Designing a minibinder for a redoxin domain-containing protein

The surface this minibinder covers on its target, a redoxin domain-containing protein from Ekhidna sp., combines loops bearing aromatic, aliphatic and polar side chains with helices that present lysines and methionines. All structures and binding outcomes here are computed predictions, not experimental measurements.

Target sequence: MKPFILTFINTILFSFTVSAQGSFPYSATLTDIQGNEINSNTFTNQGKPLIIDFWGAFCKPCIVKYHSMAEVYKQWQKDTRVKIIIISIDHEKMQSKSKEMIEKYDWPFEAYFDPNQELLEQLSSTSSVPQTFIYDGDFNLIKKKKGARIIPKDPSVDQSKIMEIMHESGSLESLTCDLTEYREAVKLAAKEE

Starting binder, 63 residues: MKNVDRLLKILEKHPELKEAYEFVKKNAEFIESQGYTEEEIDEIAEYIKEVPVSFLEAYFPPP

Computed backbone of the complex, before any changes:
């Protein structure tokens, strides 16, 4: 037997064993922002951390969180290769509002719609937004968080003023989201190869 | 006038939306805390006419 044949066979066997990656283990019919149907079981980040984040057009805490996440997303991608997928639970008749907001705020996230909450119901016993799910590259759940911790951008402003700030103007510019729990979970998810 | 009171005024004109009216009334303090403008309230009212109350629970979970 010629030795180069054995080397070729070994290379092929390694290629086949490496290519057997799983996909996101929840099947739900979503739509993208162009209106194409996509199944959630095709979600992938090539073995890197994945955030699945649920929102809606009238969720003020969601909007503050995404402004904050958008500011740090390039750094998070550099550090961990994390992908953020945002999923609107808005009814079909509200989807034009959600699309307008994504464009207006220039959010850099991959985006889909789950108007029947088909995916959300598989991941959570509650239907409220915000909800955040952070997975490692093998789709093990690292963190599930309901809600978002909204804080003043100016640290001299008392946190007890948050409700008053949101009441006074509808302005979100003086608010930010505490991203500590998400950042820590993404780092942990990136360690689990 | 609170922005939730504006929403309740709109909804009370629609007897078929009694369930949505009672939901908003029960969760009024939380809804007010979201800081909606009058324009946003008018938009929410239009969508409430078209969607089931269960959709409202996503934004305004029961206490």
């Amino acid at each position: 037997m010629k030795p180069f044949i054995l080397t070729f066979i070994n290379t092929i066997l390694f290629s086949f064993t490496v290519s057997a990656q799983g996909s996101f283990p929840y099947s739900a019919t979503l739509t993208d922002i162009q209106g194409n149907e996509i199944n959630s079981n095709t979600f992938t980040n090539q073995g890197k951390p994945l955030i699945i984040d649920f929102w809606g057009a009238f969720c003020k805490p969601c909007i503050v969180k995404y402004h904050s996440m958008a500011e740090v997303y390039k750094q998070w991608q550099k550090d961990t290769r994390v992908k953020i997928i945002i999923i609107s639970i808005d009814h079909e008749k509200m989807q034009s509002k959600s699309k307008e907001m994504i464009e207006k705020y220039d959010w850099p996230f991959e985006a889909y719609f789950d108007p029947n909450q088909e995916l959300l119901e598989q991941l959570s016993s509650t239907s409220s937004v915000p909800q955040t799910f952070i997975y490692d590259g093998d789709f093990n759940l690292i963190k599930k968080k309901k809600g978002a911790r909204i804080i003043p951008k100016d640290p001299s402003v008392d946190q007890s003023k948050i409700m008053e700030i949101m009441h006074e103007s509808g302005s979100l510019e003086s608010l930010t989201c505490d991203l500590t729990e998400y950042r820590e979970a993404v780092k942990l998810a990136a360690k689990e190869e | 006038m609170k922005n939730v009171d504006r929403l309740l005024k709109i909804l009370e004109k629609h007897p078929e939306l009694k369930e949505a009216y009672e939901f908003v009334k029960k969760n009024a303090e939380f809804i007010e805390s979201q800081g909606y403008t009058e324009e946003e309230i008018d938009e929410i009212a239009e969508y409430i006419k078209e969607v089931p109350v269960s959709f409202l629970e996503a934004y305004f979970p029961p206490p």

Each step makes replacements in the template, the best binder so far, and is judged against it.

1. Problem: What does Y59D do in the binder's fourth helix? Solution: It is predicted to weaken binding. Tyrosine lies against target G56, F58, C59, I89 and V129 and hydrogen-bonds to D90 and the A57 backbone. Aspartate keeps only the F58 packing and brings its charge near target D90, so lost packing and repulsion probably both contribute.

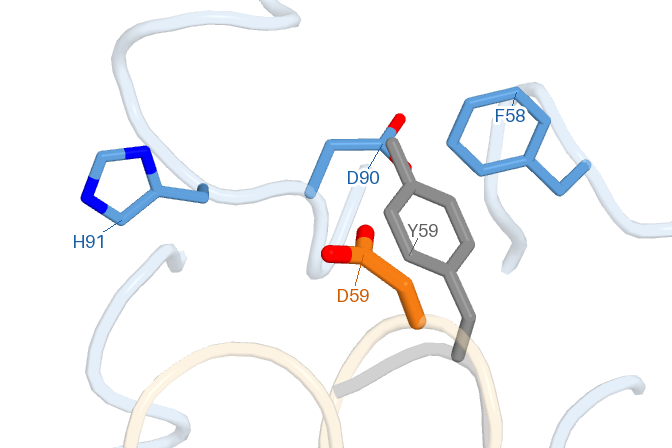
Y59D near target F58, D90 and H91, with the old binder overlaid on the new pose, the old side chain gray, the new orange and target residues blue. Dashes in these pictures mark polar contacts in a single prediction; some don't hold up in repeat predictions, and the text doesn't count them.

2. Problem: How does Q34E/G35Q/A58S, spanning helix 2, the next loop and helix 4, fare? Solution: Binding is predicted to weaken greatly. Binder Q35 gains contact with target H167, while S58 trades packing against target I89 for hydrogen bonds to Q117 and the S127 backbone. That trade may be costly, but no replacement is isolated.

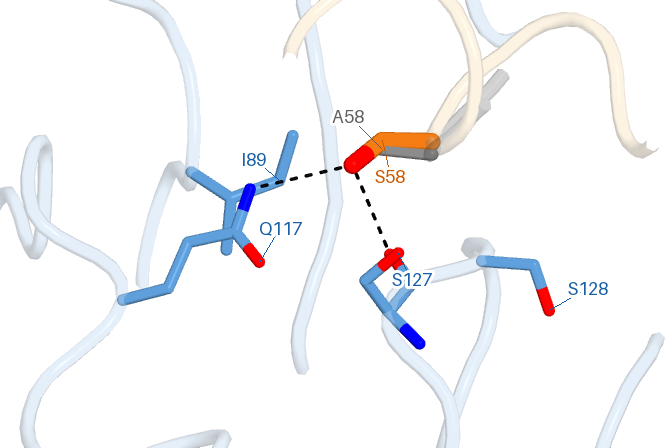
A58S beside target I89, Q117, S127 and S128.

3. Problem: What follows from Y47D in helix 3? Solution: It is predicted to weaken binding sharply. The tyrosine rests against target F58 and M94; with aspartate, the binder cannot be placed reliably. A short, charged side chain presumably suits these nonpolar neighbours poorly.

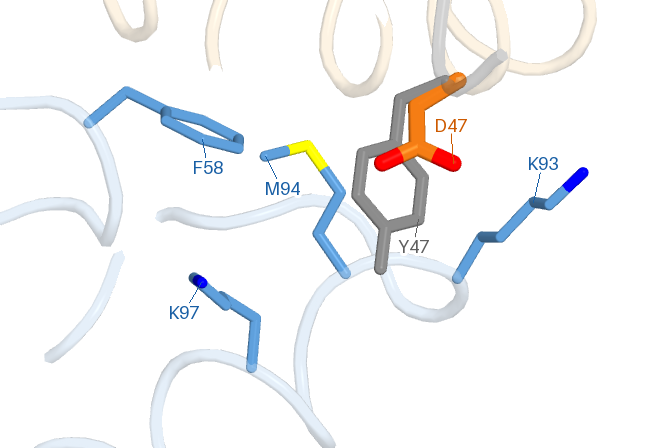
Y47D with target F58, K93, M94 and K97.

4. Problem: What about S33L/G35N/Y47D, which also alters helix 2 and the following loop? Solution: Predicted binding is again far weaker, and the binder's position is uncertain. Y47D does this alone, so little can be learned about the other two replacements.

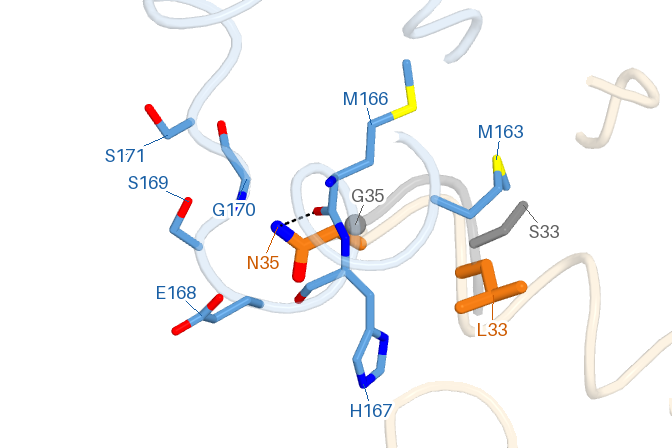
S33L/G35N near target M163, M166 and H167.

5. Problem: How does V51N, in the loop after helix 3, affect binding? Solution: It is predicted to weaken it. Both side chains touch target H91, but binder F55 moves from H91 to target F58. A small polar residue may support this local packing less well.

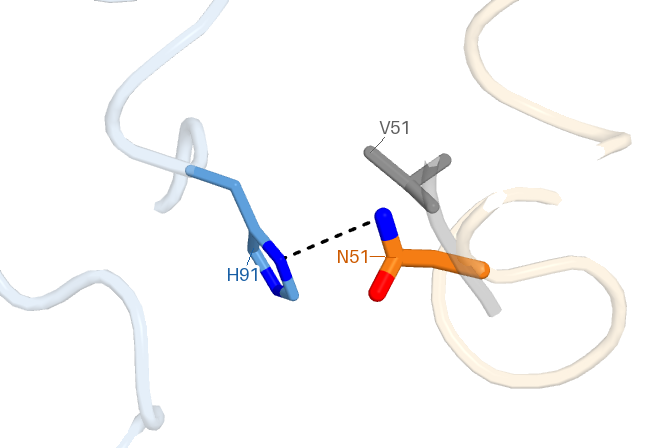
V51N next to target H91.

6. Problem: What is the effect of E40D in helix 3? Solution: Predicted binding is essentially unchanged, and the template keeps E40. Either acid forms a salt bridge with target K60, suggesting some tolerance for side-chain length.

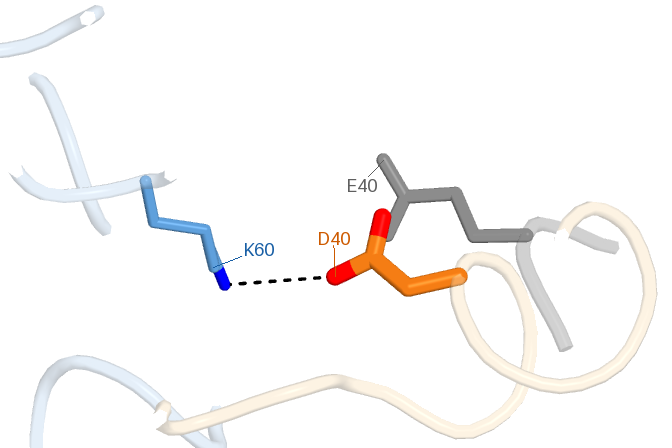
E40D and target K60.

7. Problem: What happens with E32Q in helix 2? Solution: The replacement is predicted to strengthen binding and enters the template. Glutamate only grazes target H167, and glutamine only grazes target M163. Removing a negative charge may help, but these contacts do not explain the gain.

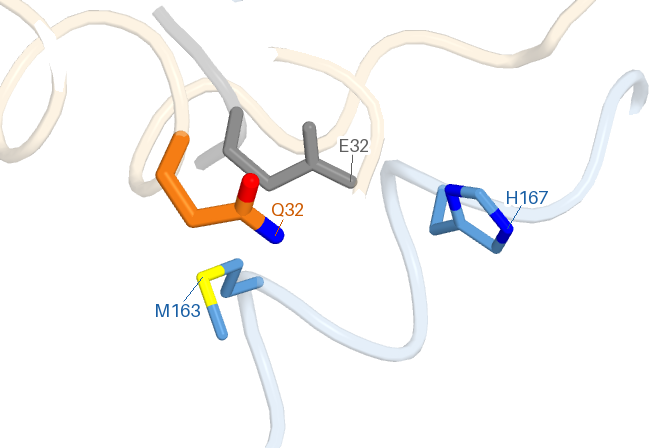
E32Q with target M163 and H167.

8. Problem: How does G35S/V51Y/Y59F, in two loops and helix 4, compare? Solution: Binding is predicted to strengthen, and all three are carried forward. Binder position 35 exchanges a backbone hydrogen bond to target K60 for bonds to the M166 and H167 backbones. Binder Y51 keeps contact with target H91. Binder F59 loses the hydrogen bond to target D90 and contact with M94, but adds C59, I89 and V129 to its packing against G56 and F58. Loop anchoring and nonpolar packing may both help, though the credit cannot be divided.

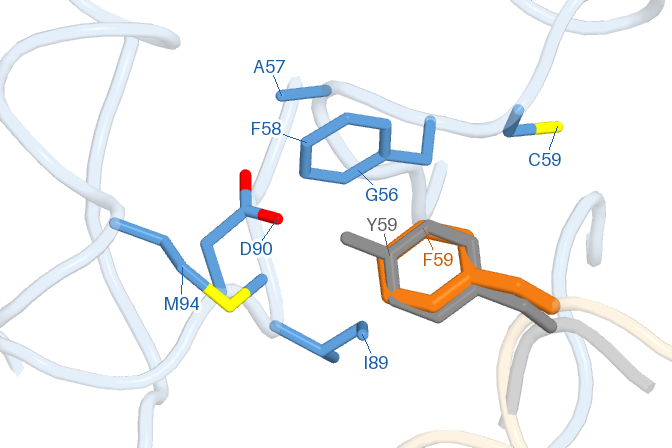
Y59F among target G56, F58, C59, I89, D90 and M94.

9. Problem: What does Y47H do in helix 3? Solution: It is predicted to weaken binding greatly. Histidine still touches target F58 and M94, so the contacts alone give no explanation. Its smaller, more polar ring may cover them less effectively.

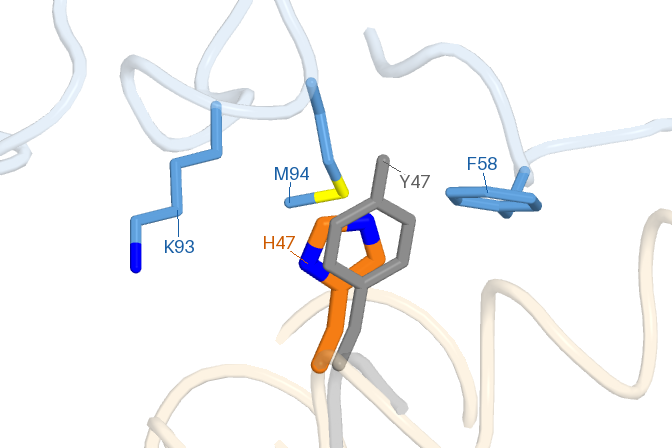
Y47H beside target F58, K93 and M94.

10. Problem: How does E43Q/Y51N/P61I, in helix 3 and two loops, turn out? Solution: Predicted binding weakens steeply. Binder Q43 still meets target F58 but loses the salt bridge to K97, and binder N51 scarcely reaches target H91. Binder position 61 remains peripheral. Either loss could contribute.

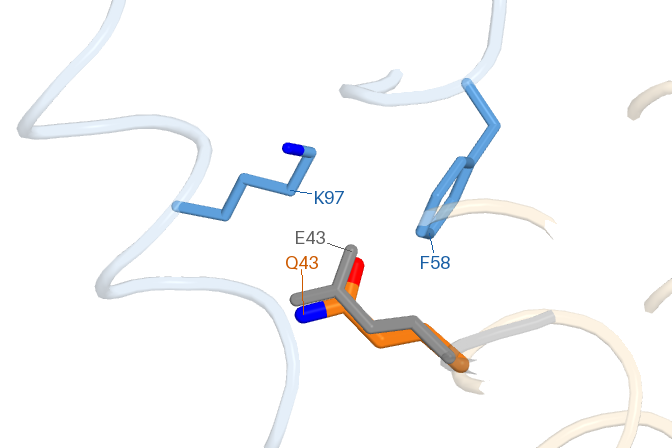
E43Q with target F58 and K97.

11. Problem: What comes of F59S in helix 4? Solution: Binding is predicted to weaken severely, and no dependable arrangement of the complex emerges. Serine is probably too small and polar to fill the ring's place among target G56, F58, C59, I89 and V129.

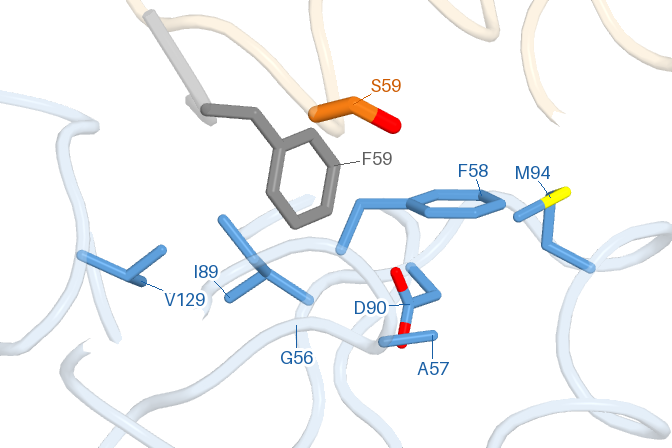
F59S near target G56, F58, I89 and V129.

12. Problem: What does Q32E/Y51G/E57I do across helix 2, a loop and helix 4? Solution: It is predicted to weaken binding greatly, leaving the new contacts uncertain. It reverses step 7, removes the side chain lying against target H91, and puts a nonpolar residue near target S127 and S128. Their separate costs are unknown.

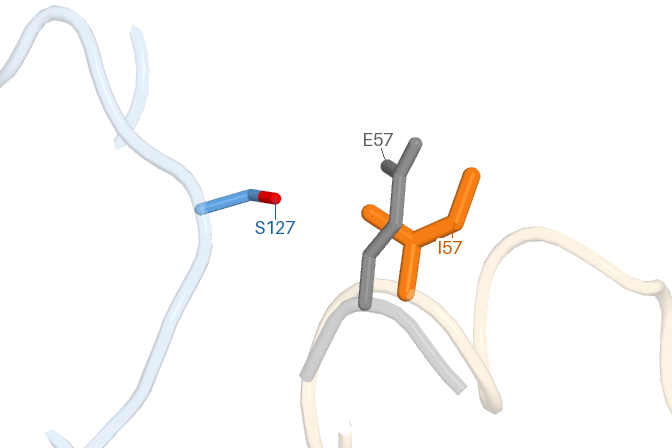
E57I beside target S127.

13. Problem: What results from S35N/Y36A/F59M, in the loop after helix 2 and in helix 4? Solution: Much weaker binding is predicted, with no trustworthy placement. In the template, binder Y36 contacts target F58 and K60 and hydrogen-bonds to the F58 backbone. Removing both the Y36 and F59 rings while altering the binder's hydrogen-bonding S35 plausibly disturbs several anchors at once.

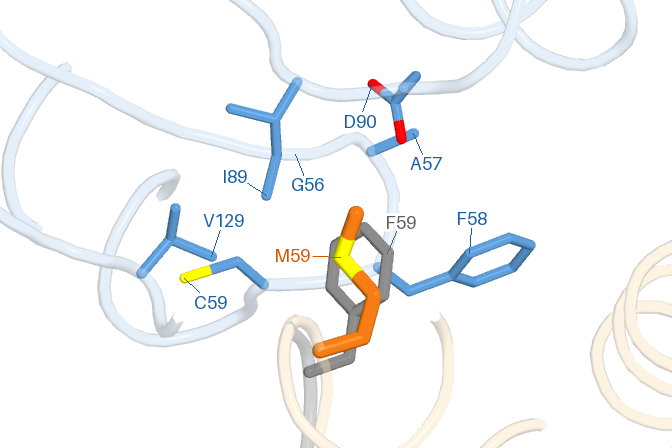
F59M among target G56, F58, C59, I89 and V129.

14. Problem: How does H14E/Q32E/A58S, in a loop and helices 2 and 4, fare? Solution: It is predicted to weaken binding sharply, and how the binder sits is unclear. In the template, binder H14 has no lasting target contact, Q32 only skims the surface, and A58 shares a backbone hydrogen bond with target V129. Both A58S variants fare badly, but neither isolates that replacement.

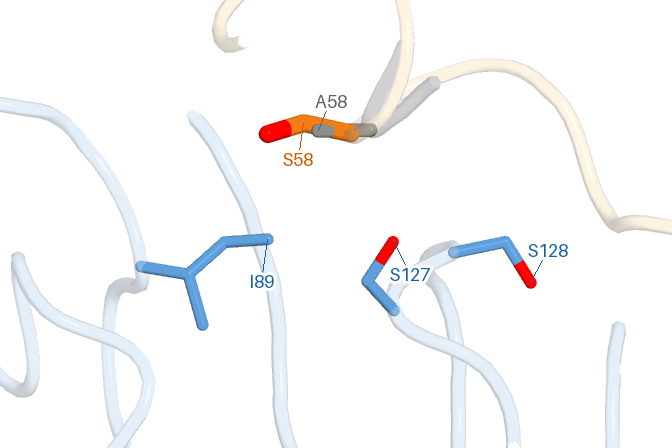
A58S with target I89, S127 and S128.

15. Problem: What follows from E29R/Y51L/S54N, in helix 2, a loop and helix 4? Solution: Binding is predicted to weaken greatly. Binder L51 still touches target H91, but N54 loses serine's hydrogen bond to it, and binder R29 finds no stable partner. The binder also shifts, separating its S33 from target M163 and its Y36 from target K60. No single replacement can be blamed.

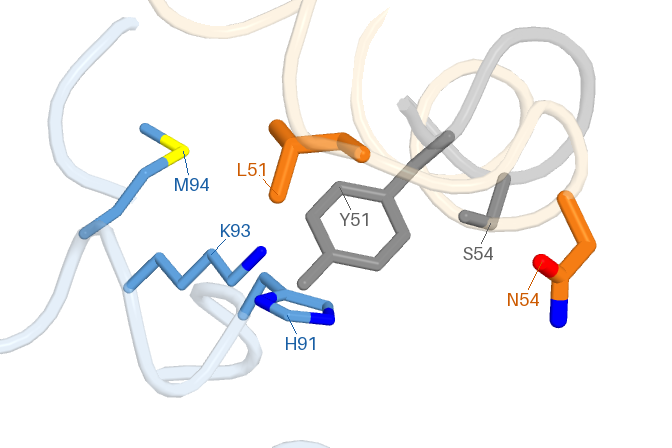
Y51L/S54N near target H91, K93 and M94.

The best design is the template from step 8, carrying E32Q/G35S/V51Y/Y59F. It is predicted to bind far more strongly than the starting binder, and its interface is modelled with confidence.

Final sequence: MKNVDRLLKILEKHPELKEAYEFVKKNAEFIQSQSYTEEEIDEIAEYIKEYPVSFLEAFFPPP

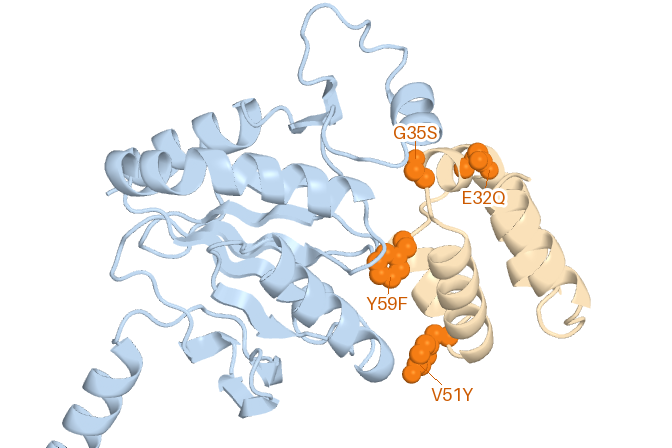
The final complex, with the target pale blue, the binder pale orange and side chains that differ from the start as orange spheres.

The predictions favor a binder that surrounds target F58 with aromatic side chains: tyrosine at binder position 47, phenylalanine at 59 and, on less direct evidence, tyrosine at 36. Around this core, binder Y51 and S54 engage target H91, S35 bonds to the backbones of target M166 and H167, and A58 pairs with the backbone of target V129, although these choices are tested only in combinations. Acidic binder residues at 40, 43 and 50 meet target K60, K97 and K93, respectively. On the binder, either acid serves at 40, and glutamine is preferred to glutamate at 32. The predictions disfavor aspartate or histidine at 47, aspartate or serine at 59, and asparagine at 51, all of which put more polar side chains where the binder packs against the target.